Designing an antibody against a streptococcal membrane protein

The starting design is an antibody Fv, made of VH and VL chains, that sits against mostly helical parts of a conjugative transposon membrane protein from Streptococcus. The target shown may be just one domain of that protein.

Target sequence: MQLFQQIVTYLGAAGTMIGLFGVWMGWQDFSAGKINENAMQQSKGQTAMIYGGLTAAVSAGIATAIVTQMNALGL

Starting design: VH: QVQLKQSGPGLVQPSQSLSITCTVSGFSLSDYAMHWVRQSPGKGLEWLGVIYTSGKTNYNTPFTSRLSINKDNSKSQVFFKMNSLQSNDTAIYYCARTPSPSELGLAYWGQGTLVTVSA VL: DILLTQSPVILSVSPGERVSFSCRASQSVLGILHWYQQRTNGSPRLLIKYASELLDGIPSRFSGSGSGTDFTLSINSVESEDIADYYCQQHAMPPYTFGAGTKLELK

Co-folded model of the target and the binder:
């Protein structure tokens, strides 16, 4: 039980980190787009930040749901 | 209406056994895990164990050798038994239920059973 | 075992003030952290489940936040009926430990 719960928590953390990396890369595109007055690059950066953030939140939520079921059922 | 009613044992002699019955109404024990928690001045709130819908149990480590939790789904009763009580086991004992079958947390609590272990 | 450290031990405030209760876990409990209120001679009452979800019937002046290891319970305008002890509990990993509590009292 504890090993499986740790694996689920790790995978949730990994997904969160992937999402946050997307946010970071999106910020770089947004900033470069702002400096160069490039509206397409700004929009690309904003989209990347939004979906990076969603990836992080969804990853954390899935981990919480799995751990909840493990504790509810005694797995 | 969810209700958890506990039997009240009261005074227990050292090294004797404690038995508490939690009688539930308003829900089925086949759908919810039931938890036991005690509260003492020395250690505060202390989780003791759980009996799951399957009948499987999980006990807090210090109590594994002397704690037994059982249930009878048809009678809507959960039975708590703890052996070899000492003075530091003096506490209020509670049974508790989760908010829903799929959620954690202790949303419904019994009225508590004060157990005093005489010196 | 996951240790929950609550601070401060006692909060003394005037009615209408905003207060915050802190709970810190010795390791990540994800968002699976619950807050309880216990008035004198009463059973514990679940206020907030999963760090931030208010239970039905709990006044909106209560709120919760946090994830991982750092959690906060807040009352945005304390009322006299809020005088109680407040406990956090992690439900992520057995044994499901409680904090030692924070006592809320009026000045």
């Amino acid at each position: 039980m504890q090993l499986f719960q740790q694996i689920v928590t790790y995978l949730g953390a990994a997904g969160t980190m992937i999402g946050l990396f997307g946010v970071w890369m999106g910020w770089q595109d947004f900033s470069a787009g702002k400096i160069n007055e490039n509206a397409m690059q700004q929009s690309k950066g904003q989209t990347a930040m939004i979906y990076g953030g969603l990836t992080a939140a969804v990853s954390a939520g899935i981990a919480t749901a799995i751990v909840t079921q493990m504790n509810a059922l005694g797995l | 209406q969810v209700q958890l009613k506990q039997s009240g044992p009261g005074l227990v002699q050292p090294s004797q056994s404690l038995s508490i019955t939690c009688t539930v109404s308003g829900f089925s024990l086949s759908d919810y895990a039931m938890h036991w928690v005690r509260q003492s001045p020395g250690k505060g709130l202390e989780w003791l164990g759980v009996i799951y819908t399957s009948g499987k149990t999980n006990y807090n480590t210090p109590f594994t050798s002397r704690l037994s939790i059982n249930k009878d789904n048809s009678k809507s009763q959960v039975f708590f038994k703890m052996n070899s009580l000492q003075s530091n086991d003096t506490a209020i004992y509670y049974c508790a239920r989760t908010p829903s079958p799929s959620e954690l947390g202790l949303a419904y609590w019994g009225q508590g059973t004060l157990v005093t272990v005489s010196a | 075992d996951i240790l929950l450290t609550q601070s401060p031990v006692i909060l003394s405030v005037s009615p209408g003030e905003r207060v915050s209760f802190s709970c810190r876990a010795s390791q990540s409990v994800l968002g699976i952290l619950h807050w309880y209120q216990q008035r004198t001679n009463g059973s514990p009452r679940l206020l907030i489940k999963y760090a931030s979800e208010l239970l039905d019937g709990i006044p909106s002046r209560f709120s919760g936040s946090g994830s991982g290891t750092d959690f906060t319970l807040s009352i945005n305008s304390v009322e006299s009926e809020d005088i109680a002890d407040y406990y956090c509990q992690q439900h992520a990993m057995p044994p499901y430990t409680f904090g030692a509590g924070t006592k809320l009292e009026l000045k």

Numbering runs sequentially along each chain and follows no antibody scheme. VL L30, I32 and Y50 lie along the target helix bearing A63, T64, V67 and T68, while CDR-L3 meets target Q2, Q5 and N71. VH L104 covers target T68, N71 and A72, and CDR-H2 reaches the target's tail around G74. All structures and outcomes here are computed, not measured, so the effects on binding may be mistaken.

1. What comes of VH S102→D + VL S28→W + VL G31→Q? VH S102, in CDR-H3, grazes target T68 and Q69. In CDR-L1, S28 has no lasting contact and G31 only brushes target T64. Prediction: The calculation favors the trio, and all are carried forward. W28 lies against target T9, A13 and M17, Q31 rests on and hydrogen-bonds to target T64, and D102 remains marginal. CDR-L3 gains contact with target Q6 but loses a bond to target Q5. The broader CDR-L1 surface probably helps, though no mutation can be credited alone.

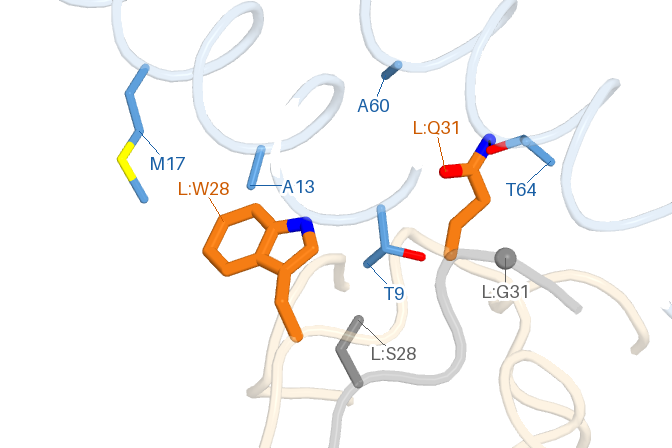
VL S28→W and G31→Q near target T9, A13, M17 and T64, with old side chains gray, new ones orange and target residues blue. Only one of the repeated predictions is pictured each time, with dashes for its possible hydrogen bonds; the discussion ignores those that don't recur across predictions.

2. How does VL L30→Y fare? This CDR-L1 leucine nestles among target T9, A63 and V67. Prediction: The design is predicted to bind worse. Tyrosine keeps those neighbors and hydrogen-bonds to target T9 and the backbone of target Q5, but VL W28 loses its hold on target T9, A13 and M17. An aromatic ring may be too bulky here, whatever bonds it adds.

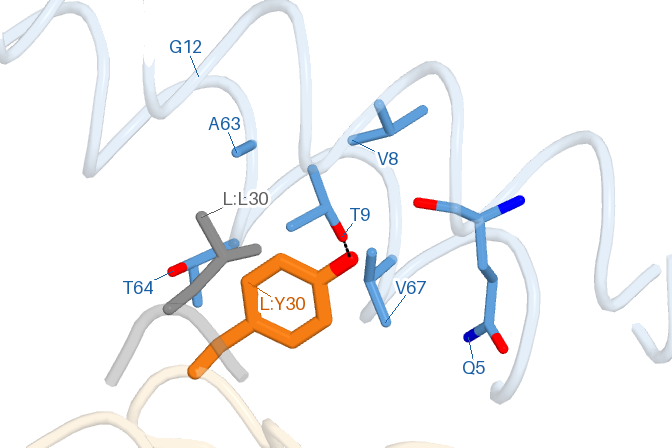
VL L30→Y beside target Q5, T9, A63 and V67.

3. Does VL H91→Q make a difference? H91, in CDR-L3, hydrogen-bonds through its backbone to target N71. Prediction: The calculation sees little change, and histidine stays. Glutamine makes the same bond, as expected of a contact that does not use the side chain.

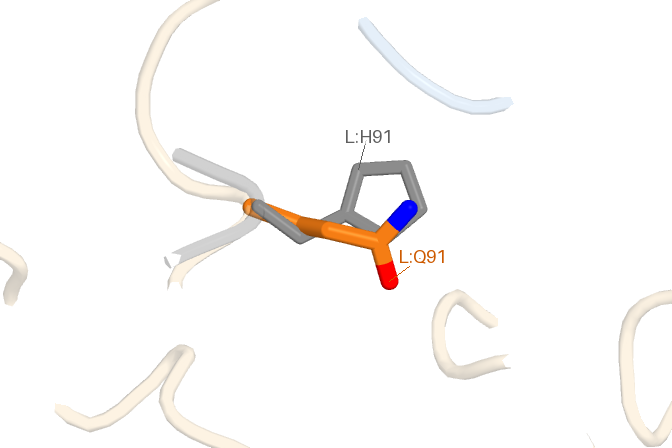
VL H91→Q, with no target residue near enough to be drawn.

4. What about VL Y96→H? This CDR-L3 tyrosine both leans on and hydrogen-bonds to target N71. Prediction: Computed binding is about the same, so tyrosine remains. The shorter histidine hardly reaches N71, which suggests that these contacts contribute little.

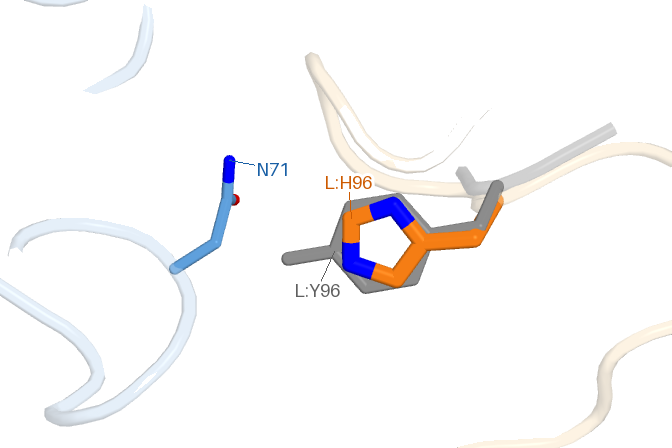
VL Y96→H next to target N71.

5. What follows from VL I32→S? The CDR-L1 isoleucine sits against target T64 and V67. Prediction: This mutation is disfavored by the calculation. Serine makes no stable contact, and neighboring VL Q31 loses its hydrogen bond to target T64. A small polar side chain probably leaves uncovered the methyl groups that isoleucine buries.

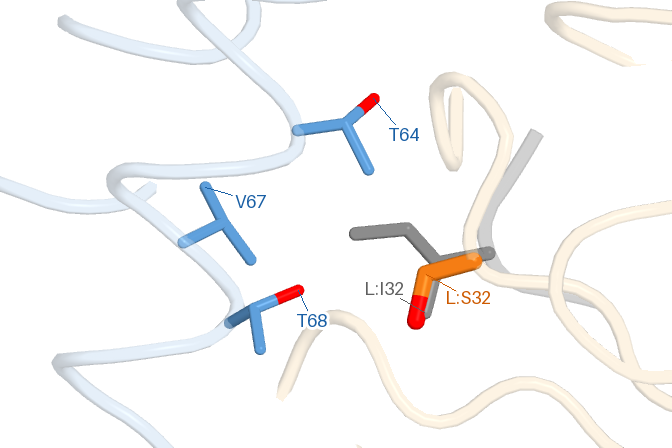
VL I32→S facing target T64, V67 and T68.

6. How does the interface respond to VL Y50→D? Y50, in CDR-L2, lays its ring on target T64 and hydrogen-bonds to target T68. Prediction: The design is predicted to bind far worse. Aspartate holds neither threonine, and the antibody shifts, with VH Y52 and L104 both leaving target A72. Tyrosine seems to anchor the pose by combining a broad ring with a far-reaching hydroxyl, which a short, charged side chain cannot imitate.

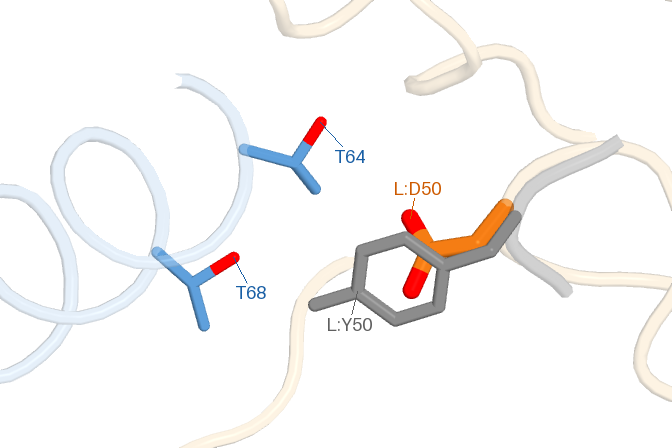
VL Y50→D opposite target T64 and T68.

7. What is the effect of VL P94→L? In the best design so far, this CDR-L3 proline touches target Q2. Prediction: The calculation has no real preference, and proline is retained. Unlike proline, leucine has a backbone NH, and its backbone now bonds to target Q2. VL M93 loses contact with that same residue, so gain and loss may cancel.

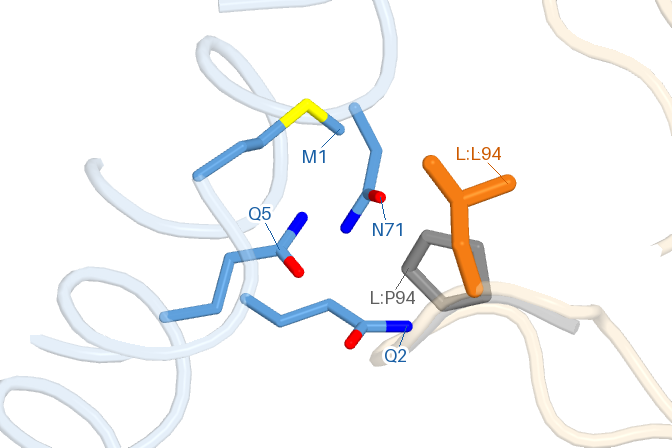
VL P94→L near target M1, Q2, Q5 and N71.

8. What happens with VH A33→V + VH K56→L + VH L104→F? A33, in CDR-H1, skims target A72, and K56, in CDR-H2, hydrogen-bonds to the backbone of target G74. L104, in CDR-H3, covers target T68, N71 and A72. Prediction: The combination is strongly disfavored by the calculation. No reliable placement of the antibody emerges, so there are no new contacts to interpret. Crowding near target A72 is conceivable, but this step cannot single out a cause.

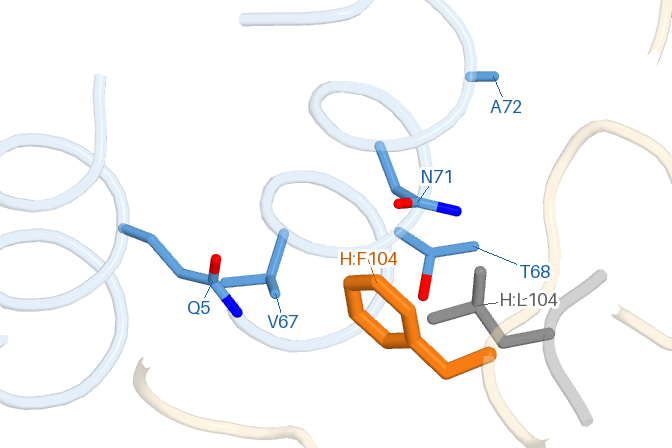
VH L104→F with target V67, T68, N71 and A72.

9. Where does VL P94→R lead? The proline still rests against target Q2. Prediction: Arginine is predicted to bind better and joins the best design so far. Its backbone bonds to target Q2, and its side chain to the backbone of target L75. VL A92 regains its bond to target Q5, while VL H91 loses its bond to target N71 and VL M93 leaves target Q2. Leucine also bonded to Q2 without benefit, so the gain plausibly comes from arginine's long reach and polar tip.

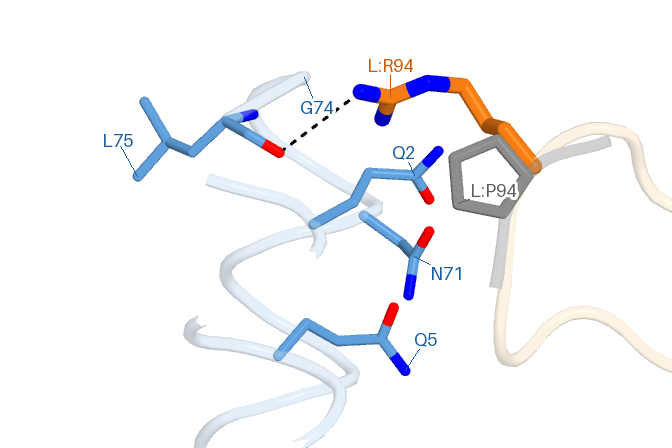
VL P94→R among target Q2, Q5, N71, G74 and L75.

10. With VL R94 in place, what does VL H91→Q do? The histidine now only grazes target N71. Prediction: Computed binding hardly moves, and histidine is kept. Glutamine restores the backbone bond to N71, which appears to count for little by itself.

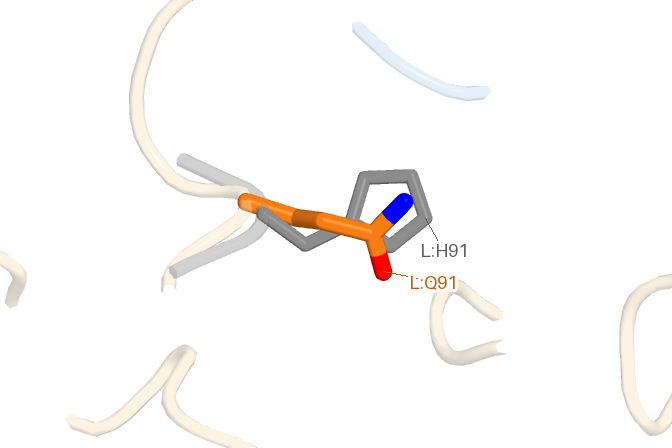
VL H91→Q, shown without target residues because none is close enough.

11. How does VH L104→W turn out? The leucine lies across target T68, N71 and A72. Prediction: Tryptophan is predicted to bind far worse. It keeps those neighbors and adds a hydrogen bond to the backbone of target T68. Other bonds form elsewhere, but VH Y52 leaves target L73 and VL A92 loses its bond to target N71. The large ring system probably disturbs the fit around it.

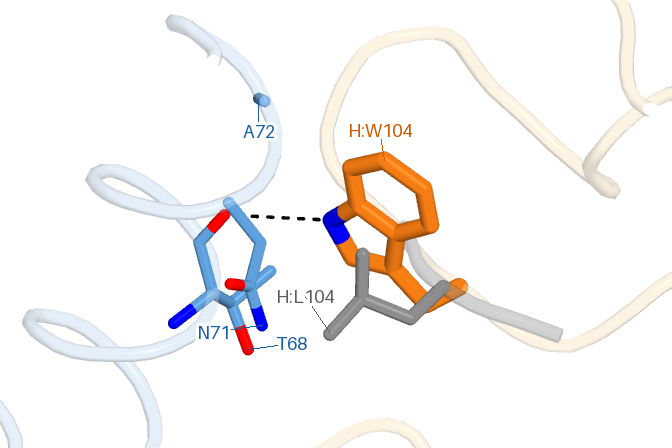
VH L104→W against target T68, N71 and A72.

12. Does VH K56→Y change anything? The lysine hydrogen-bonds to the backbone of target G74. Prediction: The calculation rates the two about equally, leaving lysine in place. Tyrosine merely brushes G74, while VL H91 recovers its bond to target N71. The lysine's bond seems dispensable, perhaps because water competes for it at this edge.

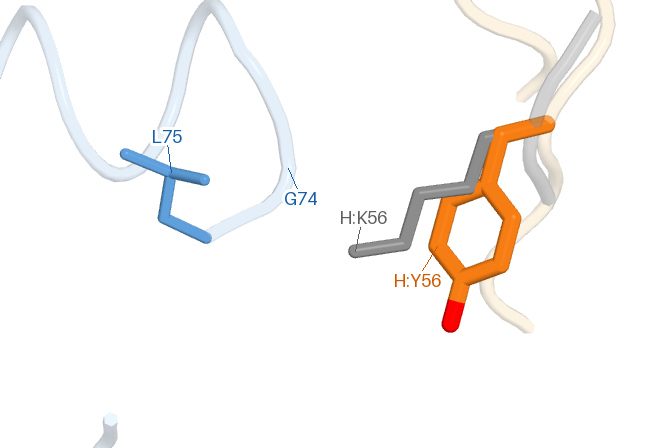
VH K56→Y near target G74 and L75.

13. What does VH Y52→T bring? This CDR-H2 ring spreads over target A72, L73 and G74. Prediction: Predicted binding is essentially unchanged, and tyrosine stays. Threonine makes only glancing contact with these residues, while VH K56 settles against target G74. Covering the target's tail apparently adds little.

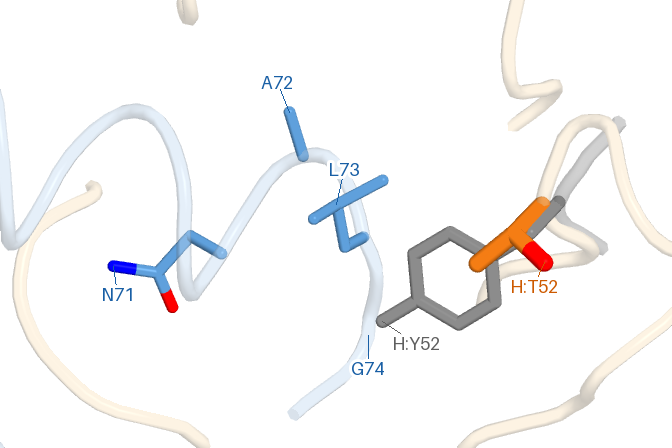
VH Y52→T beside target A72, L73 and G74.

14. And VH Y52→Q, at the same site over target A72, L73 and G74? Prediction: The calculation is again indifferent, so the mutation is not adopted. Glutamine reaches target L73 and G74 but gives up A72. Together with threonine, it suggests that this position needs no aromatic ring.

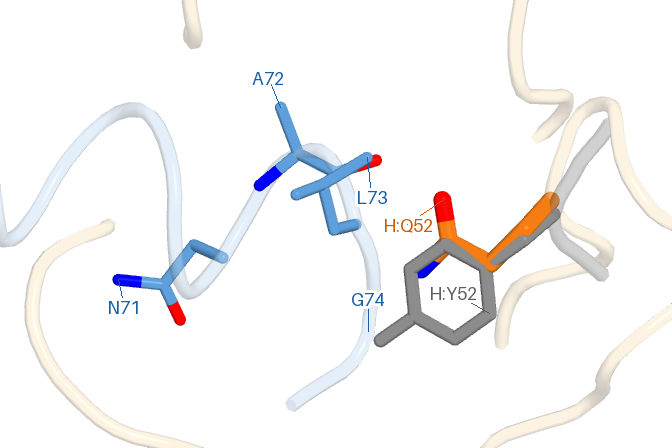
VH Y52→Q alongside target A72, L73 and G74.

15. What results from VL L30→F? The leucine occupies its place among target T9, A63 and V67. Prediction: Phenylalanine is disfavored by the calculation. It touches the same residues, so the contacts do not explain the decline. Since tyrosine also does worse, leucine's branched shape may suit this spot better than a flat ring.

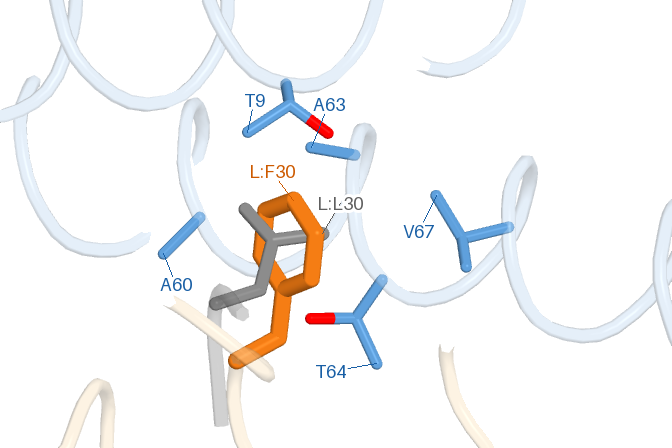
VL L30→F amid target T9, A63, T64 and V67.

16. How does VL A92→V work out? This CDR-L3 alanine bonds through its backbone to target Q5 and N71. Prediction: The calculation favors valine, which is carried forward. It keeps only the N71 bond, but VL H91 bonds to that residue again, and VL M93 and R94 close against target Q2. R94 gives up its bond to target L75. Valine makes no new contact itself, so a modest increase in size may help by settling the loop.

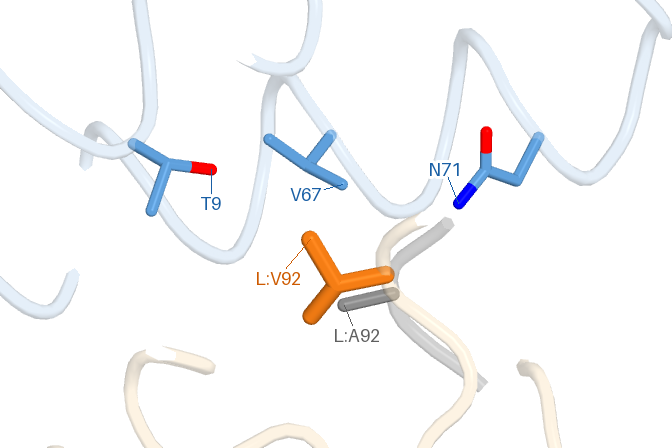
VL A92→V near target T9, V67 and N71.

17. What does VH L104→F do alone? Leucine still covers target T68, N71 and A72. Prediction: This design is predicted to bind worse. Phenylalanine meets the same residues and VL R94 regains its bond to target L75, but VH Y52 leaves target L73 and VL L30 leaves target V67. As with tryptophan, extra bulk seems to unseat other contacts. That may account for part of the outcome in step 8.

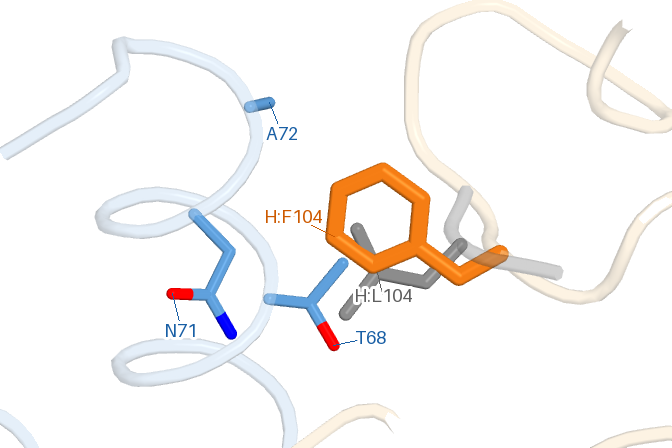
VH L104→F over target T68, N71 and A72.

18. What comes of VL V92→I? The valine holds target N71 through a backbone hydrogen bond. Prediction: Isoleucine is disfavored by the calculation, so valine remains. The longer side chain reaches target T9 and V67, and its backbone adds a bond to target Q5. However, VL W28 loses target T9, VL H91 loses target N71, and VL M93 loses target Q2. One extra carbon appears to win contacts at its neighbors' expense.

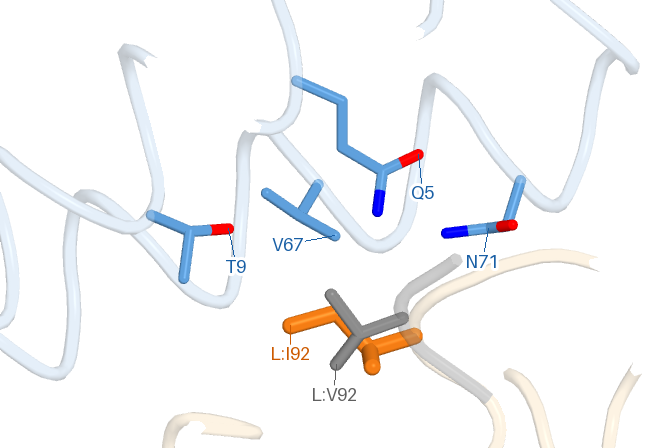
VL V92→I among target Q5, T9, V67 and N71.

The best design overall comes from step 16 and carries VH S102→D + VL S28→W + VL G31→Q + VL A92→V + VL P94→R. It is predicted to bind far better than the start, and its interface is modelled with confidence.

Final design: VH: QVQLKQSGPGLVQPSQSLSITCTVSGFSLSDYAMHWVRQSPGKGLEWLGVIYTSGKTNYNTPFTSRLSINKDNSKSQVFFKMNSLQSNDTAIYYCARTPSPDELGLAYWGQGTLVTVSA VL: DILLTQSPVILSVSPGERVSFSCRASQWVLQILHWYQQRTNGSPRLLIKYASELLDGIPSRFSGSGSGTDFTLSINSVESEDIADYYCQQHVMRPYTFGAGTKLELK

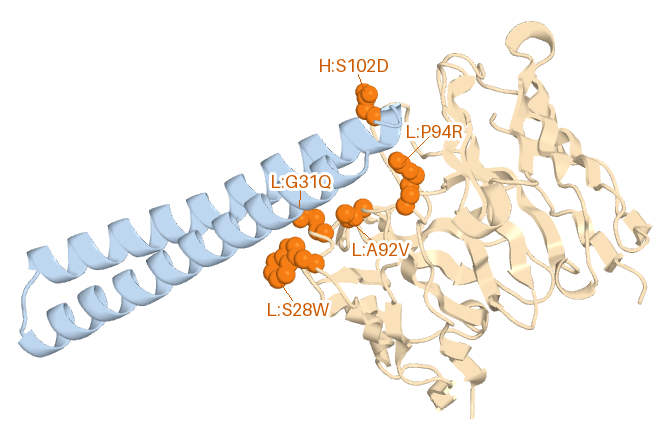
The whole final complex, with the target pale blue, the antibody pale orange and side chains that differ from the start as orange spheres.

For this target, the predictions favor a close fit along the helix from T64 to A72. They favor VL Y50 spanning target T64 and T68, hydrophobic VL I32 over target V67, and leucine at both VL 30 and VH 104. In CDR-L3 they prefer valine at VL 92 to alanine or isoleucine, and arginine at VL 94, near target Q2. VL W28 against target T9, A13 and M17 and VL Q31 at target T64 are favored as a group with VH D102. VH 52, VH 56, VL 91 and VL 96 tolerate the individual replacements tried.

The predictions argue against aromatic rings at VL 30 or VH 104, and against small polar or charged replacements at VL 32 or VL 50. They also caution against judging a mutation by its own new contacts, which can come at the cost of those around it.